How does an antibody grip a patch where exposed hydrophobic side chains sit among charges of both signs? Our target, a muconolactone isomerase domain-containing protein from Pseudomonadota, poses that problem along a helix, its adjoining loop and nearby strands.

The target: MKVFAIASPTASLTPQAIESHMPAEVHDTVRMYLSGKVDQFWFQEKAGPIFLMDVPSLEDAKATLDALPLVADGLMSYELRPVVPLMPLARLIPAK

The starting antibody Fv: VH: EVQLVESGGGLVQPGGSLRLSCAASGFILYNIRLHWVRQAPGKGLEWVGLIAPEVGIIIYDPKFQDRATISADNSKNTAYLQMNSLRAEDTAVYYCARASVGMLDYWGQGTLVTVSS VL: DIQMTQSPSSLSASVGDRVTITCRASRDISKDLNWYQQKPGKAPKVLIYYANNLKEGVPSRFSGSGSGTDYTLTISSLQPEDFATYYCLQLDETPWTFGQGTKVEIK

Predicted structure:
């Protein structure tokens, strides 16, 4: 299933905490990408990543993100939004 | 439909070189992670390496690092595995596989490389 | 590198038997483990991902379990089409590493 994961910093996040966690955070993000759990990623200025995840379930998405160093230390949280293809595109083409 | 087709296998002498191709169809190679896996006759599966073209990442098992090159030609939607200094131990079926959903979910049928004098 | 020790290397079983195959990682792989089935002359086919999740279309007699370093594939009632070789794969760290394989043969 496709899931958008949208990061939000918690009140505990500081520039120092970002710097100290970033090596492990980048490493784990690359691992998610290489295994195909993350298909695309973007950065929200001042808010953190948005991932397009491809995982079997929302439970799998949450488990994957909970293991990230920033989430594990309570410095970041992710909102999960499952999506499907925009199925009714044929309705944009008038029937005869 | 998603398909991967390996080619370029064949008979080669020890010390020789070979370039294998993995032609992808039904998806764009540029934004996927593609892996090479081999299997010697009667033996187990062995991971060779991967390419992630969009982010420019190429990773090898260290045992191949000195003599393997993985590349992609996005205009041809094709990945390559170049093997040099081939030995008898490199005789294997070579597969390419796409990583998605935390697994290698699509595999080609493989191409046989035989290294013998 | 993470070593995967798969056991047994082979087994003989009858249709209807319960079969178990184990993989042990040299360190914690956080359930980043797949199980693959391979029949002679064919490419491998994934059965189980993230240690215990059944891939769509795979029969429910297949199940996976484990965490940390110890993982198990179970076939609850072996069928004639299940005679094949089975591999685990860890994908926690590169290089990705397979177990040595378990050949399941008819008794």
């Amino acid at each position: 299933m496709k899931v958008f994961a949208i990061a939000s910093p918690t009140a505990s996040l500081t520039p120092q905490a970002i710097e100290s966690h970033m090596p492990a955070e980048v490493h784990d993000t690359v691992r998610m990408y290489l295994s195909g759990k993350v298909d695309q990623f973007w950065f929200q200025e001042k808010a953190g990543p948005i991932f397009l995840m491809d995982v079997p379930s929302l439970e799998d998405a949450k488990a994957t993100l909970d293991a990230l160093p920033l989430v594990a230390d309570g410095l970041m949280s992710y909102e999960l939004r499952p999506v499907v293809p925009l199925m009714p595109l044929a309705r944009l083409i008038p029937a005869k | 439909e998603v398909q991967l087709v390996e080619s370029g296998g064949g008979l080669v002498q020890p010390g020789g070189s070979l370039r294998l191709s993995c032609a992808a169809s039904g998806f764009i190679l540029y934004n996927i992670r593609l892996h090479w896996v081999r299997q010697a006759p009667g033996k187990g599966l062995e991971w060779v390496g991967l390419i992630a073209p969009e982010v420019g990442i190429i990773i090898y098992d260290p045992k191949f690092q000195d003599r393997a090159t993985i590349s992609a030609d996005n205009s041809k939607n094709t990945a390559y595995l170049q093997m040099n200094s081939l030995r008898a131990e490199d005789t294997a079926v070579y597969y390419c596989a796409r990583a998605s959903v935390g697994m290698l979910d699509y595999w080609g049928q493989g191409t046989l490389v035989t290294v013998s004098s | 590198d993470i070593q995967m020790t798969q056991s047994p290397s082979s087994l003989s079983a009858s249709v209807g038997d319960r079969v178990t195959i184990t993989c042990r990682a040299s360190r914690d792989i956080s359930k980043d483990l797949n199980w693959y089935q391979q029949k002679p002359g064919k490419a491998p086919k994934v059965l189980i991902y993230y240690a215990n999740n059944l891939k769509e279309g795979v029969p429910s007699r297949f199940s996976g379990s484990g965490s940390g370093t110890d993982y198990t594939l179970t076939i609850s009632s072996l069928q004639p089409e299940d005679f094949a070789t089975y591999y685990c794969l860890q994908l926690d760290e590169t290089p990705w590493t397979f177990g040595q394989g378990t050949k399941v043969e008819i008794k």

All structures and outcomes here come from a computational model and are unverified by experiment. H: and L: mark the binder's heavy and light chains, each numbered sequentially; residues without a prefix belong to the target.

## Mutant 1: H:S100T + L:D92W

We begin with H:S100, which grazes S35 and G36, and L:D92, which holds R31 by a salt bridge and a backbone hydrogen bond. Set against the starting design, this mutant is a stronger predicted binder and becomes the running best.

Threonine stays marginal. Tryptophan keeps the backbone bond and packs against R31, while H:H35 gains a bond to the L34 backbone and L:Y50 meets D60. An aromatic face against arginine plausibly repays the lost salt bridge.

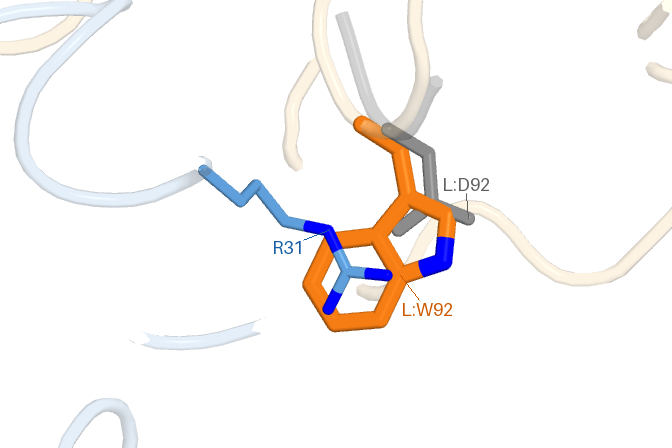
L:D92W beside R31, with the old side chain gray, the new one orange and the target's residues blue. The close-ups each come from a single predicted structure, whose polar contacts are dashed; only those that persist from model to model count as bonds in the text.

## Mutant 2: H:G102E + L:N53F

H:G102 bonds backbone to backbone with S35, and L:N53 rests on P56. With these mutations, the complex is expected to be far less stable.

The model cannot place the binder confidently, leaving no contacts to inspect. Glutamate might be repelled by nearby D54, but the phenylalanine could also be responsible.

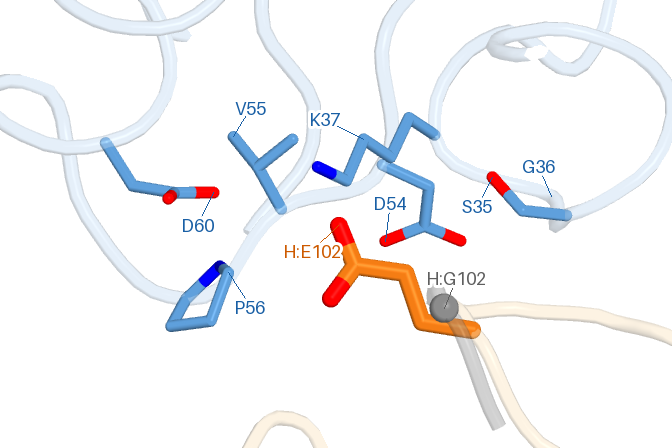
H:G102E with S35, G36, K37 and D54.

## Mutant 3: H:L50F + H:V55F

H:L50 lies against L34, and H:V55 against Y33 and F41. Of the two designs, the better predicted binder is the running best, by far.

No reliable pose emerges. Both mutations preserve hydrophobicity, so the trouble may be the size and rigidity of the rings.

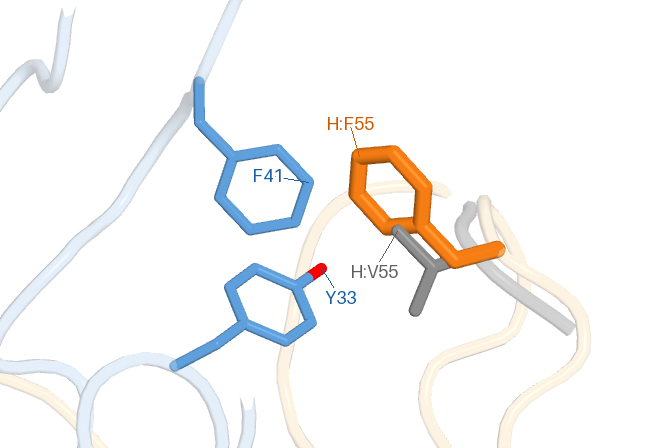
H:V55F beside Y33 and F41.

## Mutant 4: H:L50Y + H:G102D

Here we replace the leucine touching L34 and the glycine bonded to S35. Put simply, the binder is predicted to stick much less tightly.

Its placement is uncertain. A ring at H:50 and an acid at H:102 are both suspects again, and we cannot separate them.

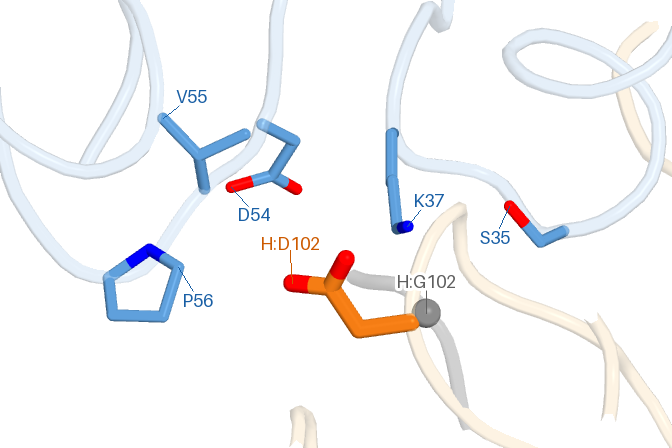
H:G102D, laid onto the earlier pose, near S35, K37 and D54.

## Mutant 5: H:I57K + L:W96Y

H:I57 contacts V30, while L:W96 covers L34 and S35. This mutant's modelled binding falls far short of the running best.

We get no trustworthy complex. Lysine would bring charge to a hydrophobic contact, and tyrosine offers less surface than tryptophan; either might matter.

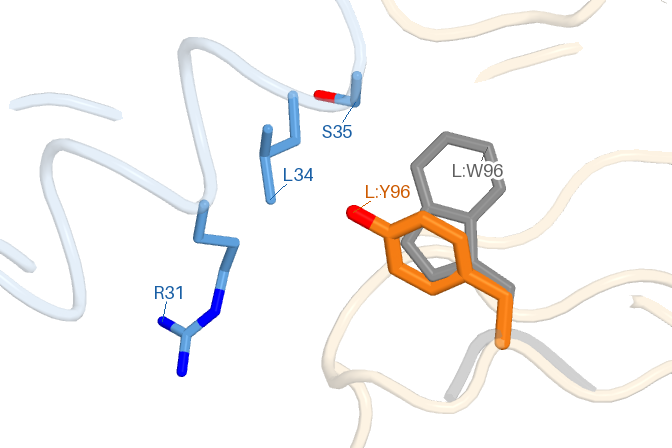
L:W96Y, laid onto the earlier pose, near R31, L34 and S35.

## Mutant 6: H:R33S + H:V55L

H:R33 bonds to the backbone of Y33 and V38, packs against Y33 and L34, and pairs with D39. H:V55 touches Y33 and F41. The mutant is predicted to bind more strongly, and it becomes the running best.

Serine touches L34 and bonds to its backbone, and H:E54 gains a hydrogen bond to Y33. Leucine keeps valine's partners, and its longer reach may fill the space better. The D39 salt bridge appears dispensable here.

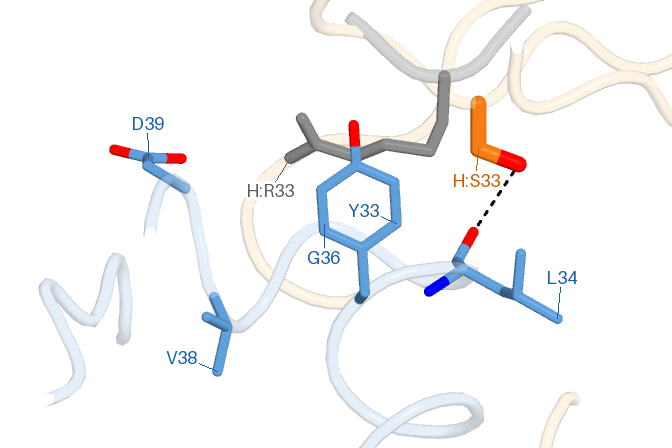
H:R33S among Y33, L34, V38 and D39.

## Mutant 7: H:S33R + H:E54Q + L:D32G + L:Y50S

H:S33 holds L34, H:E54 bonds to Y33, L:D32 pairs with K37, and L:Y50 leans on K37 and P56. Set against the running best, this mutant is a weaker predicted binder.

Arginine recovers its old contacts, but glutamine drops the Y33 bond, glycine makes no lasting contact, and L:S50 only brushes K37 and D60. H:I57 also leaves V30. Losing hold of K37 probably contributes.

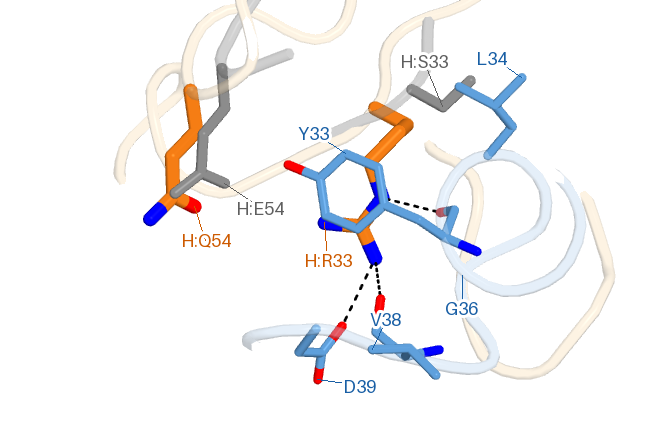
H:S33R + H:E54Q near Y33, L34, V38 and D39.

## Mutant 8: H:Y30I + H:L50Y + H:V101K + H:G102D

H:Y30 skims Y33, and H:L50 touches L34. H:V101 packs along D54, V55 and P56, and it and H:G102 make backbone bonds to G36 and S35, respectively. With these mutations, we expect a far less stable complex.

The model settles on no dependable pose. This mutant contains the pair from mutant 4, so the additions offer no rescue, and we learn little about them individually.

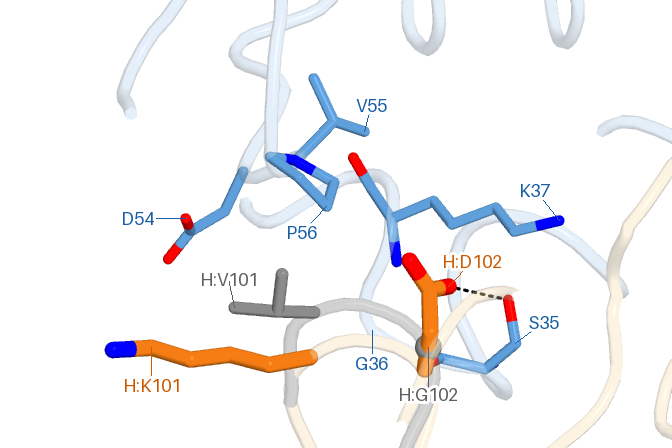
H:V101K + H:G102D near S35, G36, D54 and P56.

## Mutant 9: H:N31Q + H:S33R + H:G102N + H:L104E

H:N31 grazes Y33, H:S33 holds L34, H:G102 bonds to S35, and H:L104 has no regular partner. Of the two designs, the better predicted binder is the mutant, our new running best.

Arginine regains D39, and glutamine stays peripheral. Asparagine bonds to the G36 backbone and packs against D54, so H:102 has room for a side chain, and neutrality may be what suits it. The gain comes despite H:E104 sitting near the like charge of D54, and despite lost contacts from H:H35, H:A52 and H:E54.

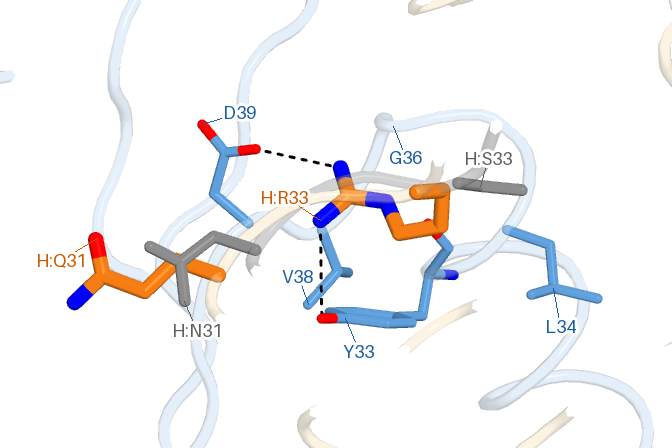
H:S33R + H:N31Q near Y33, L34 and D39.

## Mutant 10: H:R33L + H:A99L + L:Y50K + L:W96L

H:R33 engages Y33, L34 and D39, and H:A99 brushes L34. L:Y50 spans K37, P56 and D60; L:W96 covers L34 and S35. Put simply, the binder is expected to stick much less tightly.

The pose shifts. H:L33 meets V30 and Y33, while the other new residues make only glancing contact. H:Q31 and H:A52 reach F41, but H:L50 leaves L34, H:L55 leaves Y33, and L:D32 loses K37. Removing two aromatics and the arginine together probably loosens the original grip.

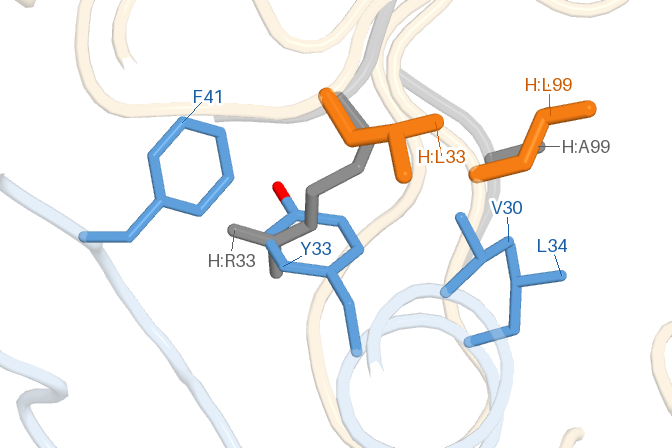
H:R33L + H:A99L with V30, Y33, L34 and F41, the old binder laid onto the new pose.

## Mutant 11: H:A99L + H:M103S

H:A99 only just reaches L34, and H:M103 has no persistent target contact. This mutant's computed binding outperforms the running best, so we carry both mutations forward.

Leucine merely skims L34 and S35, and serine finds no partner. The contacts do not explain the gain; a change in the shape of CDR-H3 is one possibility.

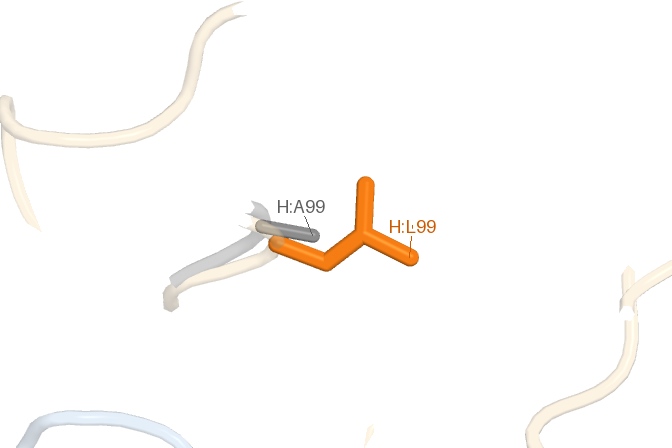
H:A99L, with no target residue close enough to be drawn.

## Mutant 12: H:L50R + L:Y50V

H:L50 sits on L34, and L:Y50 lies across K37, P56 and D60. The mutant is expected to show far weaker binding than the running best.

Arginine still touches L34, but brings charge to a hydrophobic spot. Valine retains only P56. The L:K31 salt bridge with D60 disappears, as does the H:N102 bond to the D54 backbone, so the damage seems to spread beyond the mutated positions.

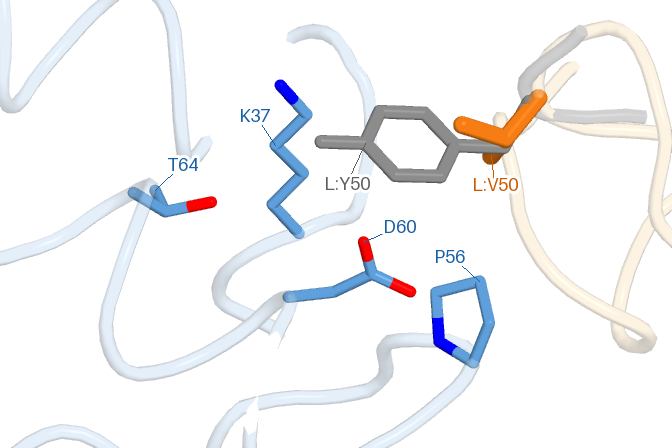
L:Y50V near K37, P56, D60 and T64.

## Mutant 13: L:E93D + L:W96Y

L:E93 pairs with R31, and L:W96 touches L34. Set against the running best, this mutant is a roughly equivalent predicted binder, and we leave it behind.

Aspartate preserves the salt bridge. Tyrosine makes lighter contact with L34 and S35, and H:R33 loses a hydrogen bond to Y33. Tolerance of L:W96Y points to H:I57K as the trouble in mutant 5, although the background has changed.

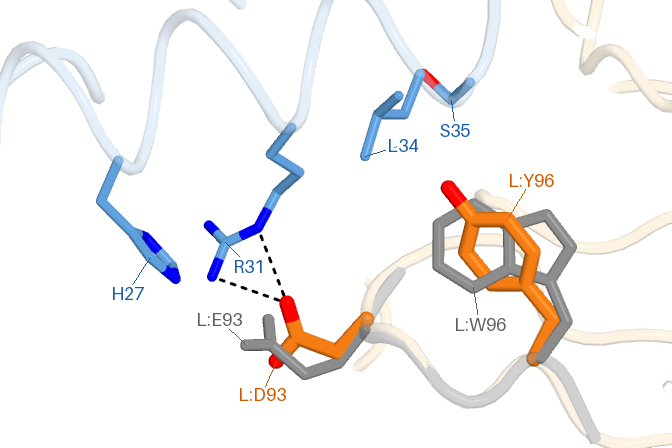
L:E93D + L:W96Y near H27, R31, L34 and S35.

## Mutant 14: H:L50I + H:A52L + H:E54H + H:L55I

H:L50 contacts L34, and H:L55 contacts Y33 and F41. H:A52 grazes Y33 and L34; H:E54 grazes Y33. With these mutations, the predicted complex is far less stable.

H:I50 nearly lets go of L34, H:I55 loses F41, and histidine stays marginal. H:L52 packs on Y33 and L34 and H:I59 reaches L34, but H:N102 loses its D54 bond, and H:R33 trades a Y33 bond for one to V38. Isoleucine branches closer to the backbone than leucine, so shape may matter, as may crowding by H:L52.

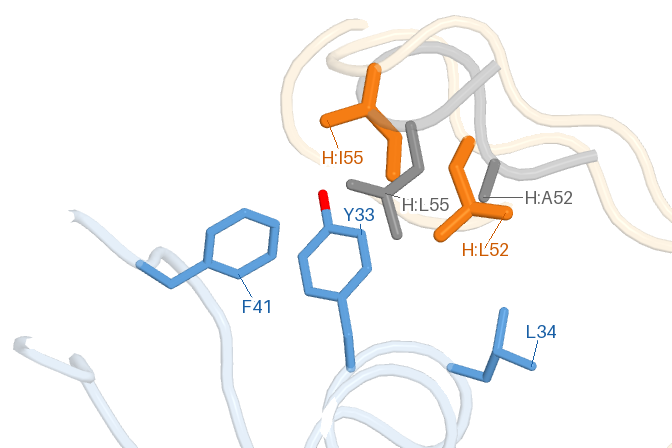
H:L55I + H:A52L beside Y33, L34 and F41.

## Mutant 15: H:N102H + L:Y50V

H:N102 bonds to the backbone of G36 and D54, while L:Y50 covers K37, P56 and D60. Of the two designs, the running best is the better predicted binder.

Histidine touches G36 and D54 but bonds only to G36. Valine again keeps just P56, and L:K31 again loses D60, suggesting that tyrosine supports that salt bridge. Mutant 12 shares L:Y50V and fares worse, so H:L50R appears costlier than H:N102H.

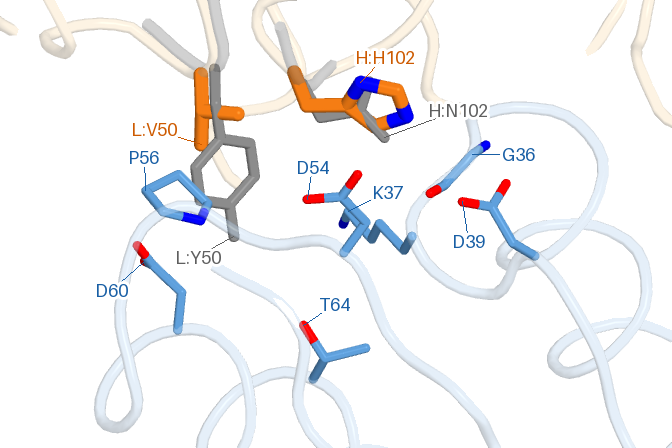
H:N102H + L:Y50V near G36, K37, D54, P56 and D60.

## What this target wants

The best design overall is mutant 11, with a confidently modelled interface and far better predicted binding than the start. It carries H:N31Q + H:V55L + H:A99L + H:S100T + H:G102N + H:M103S + H:L104E + L:D92W.

Its sequence: VH: EVQLVESGGGLVQPGGSLRLSCAASGFILYQIRLHWVRQAPGKGLEWVGLIAPELGIIIYDPKFQDRATISADNSKNTAYLQMNSLRAEDTAVYYCARLTVNSEDYWGQGTLVTVSS VL: DIQMTQSPSSLSASVGDRVTITCRASRDISKDLNWYQQKPGKAPKVLIYYANNLKEGVPSRFSGSGSGTDYTLTISSLQPEDFATYYCLQLWETPWTFGQGTKVEIK

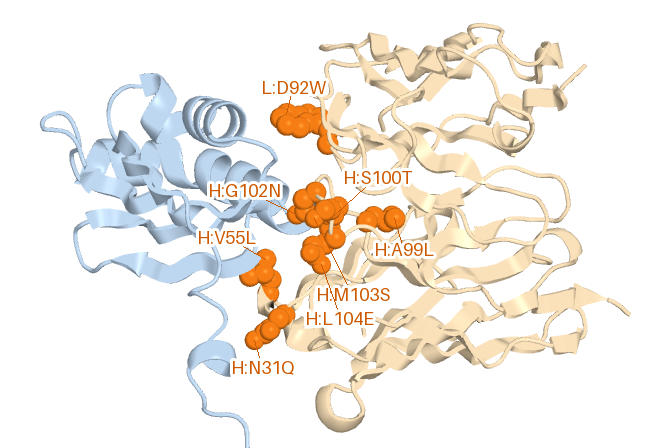
The final complex, target pale blue and binder pale orange, with side chains that differ from the start as orange spheres.

The predictions favor a fitted hydrophobic center: leucine at H:50 and an aromatic at L:96 against L34, and leucine at H:55 against Y33 and F41. Along the target's loop, they favor H:V101 and a small, neutral hydrogen bonder at H:102, with asparagine reaching the backbone of G36 and D54.

Around that center, they favor covering charged residues as well as pairing with them. R31 takes tryptophan at L:92 and an acid at L:93. L:Y50 lies over K37, P56 and D60, flanked by salt bridges from L:D32 and L:K31. H:R33 pairs with D39, though serine also serves in one background.

The predictions discourage replacing H:L50 or L:Y50, placing an acid at H:102, and probably charging H:57. Since every mutant combines mutations, each of these preferences remains an inference.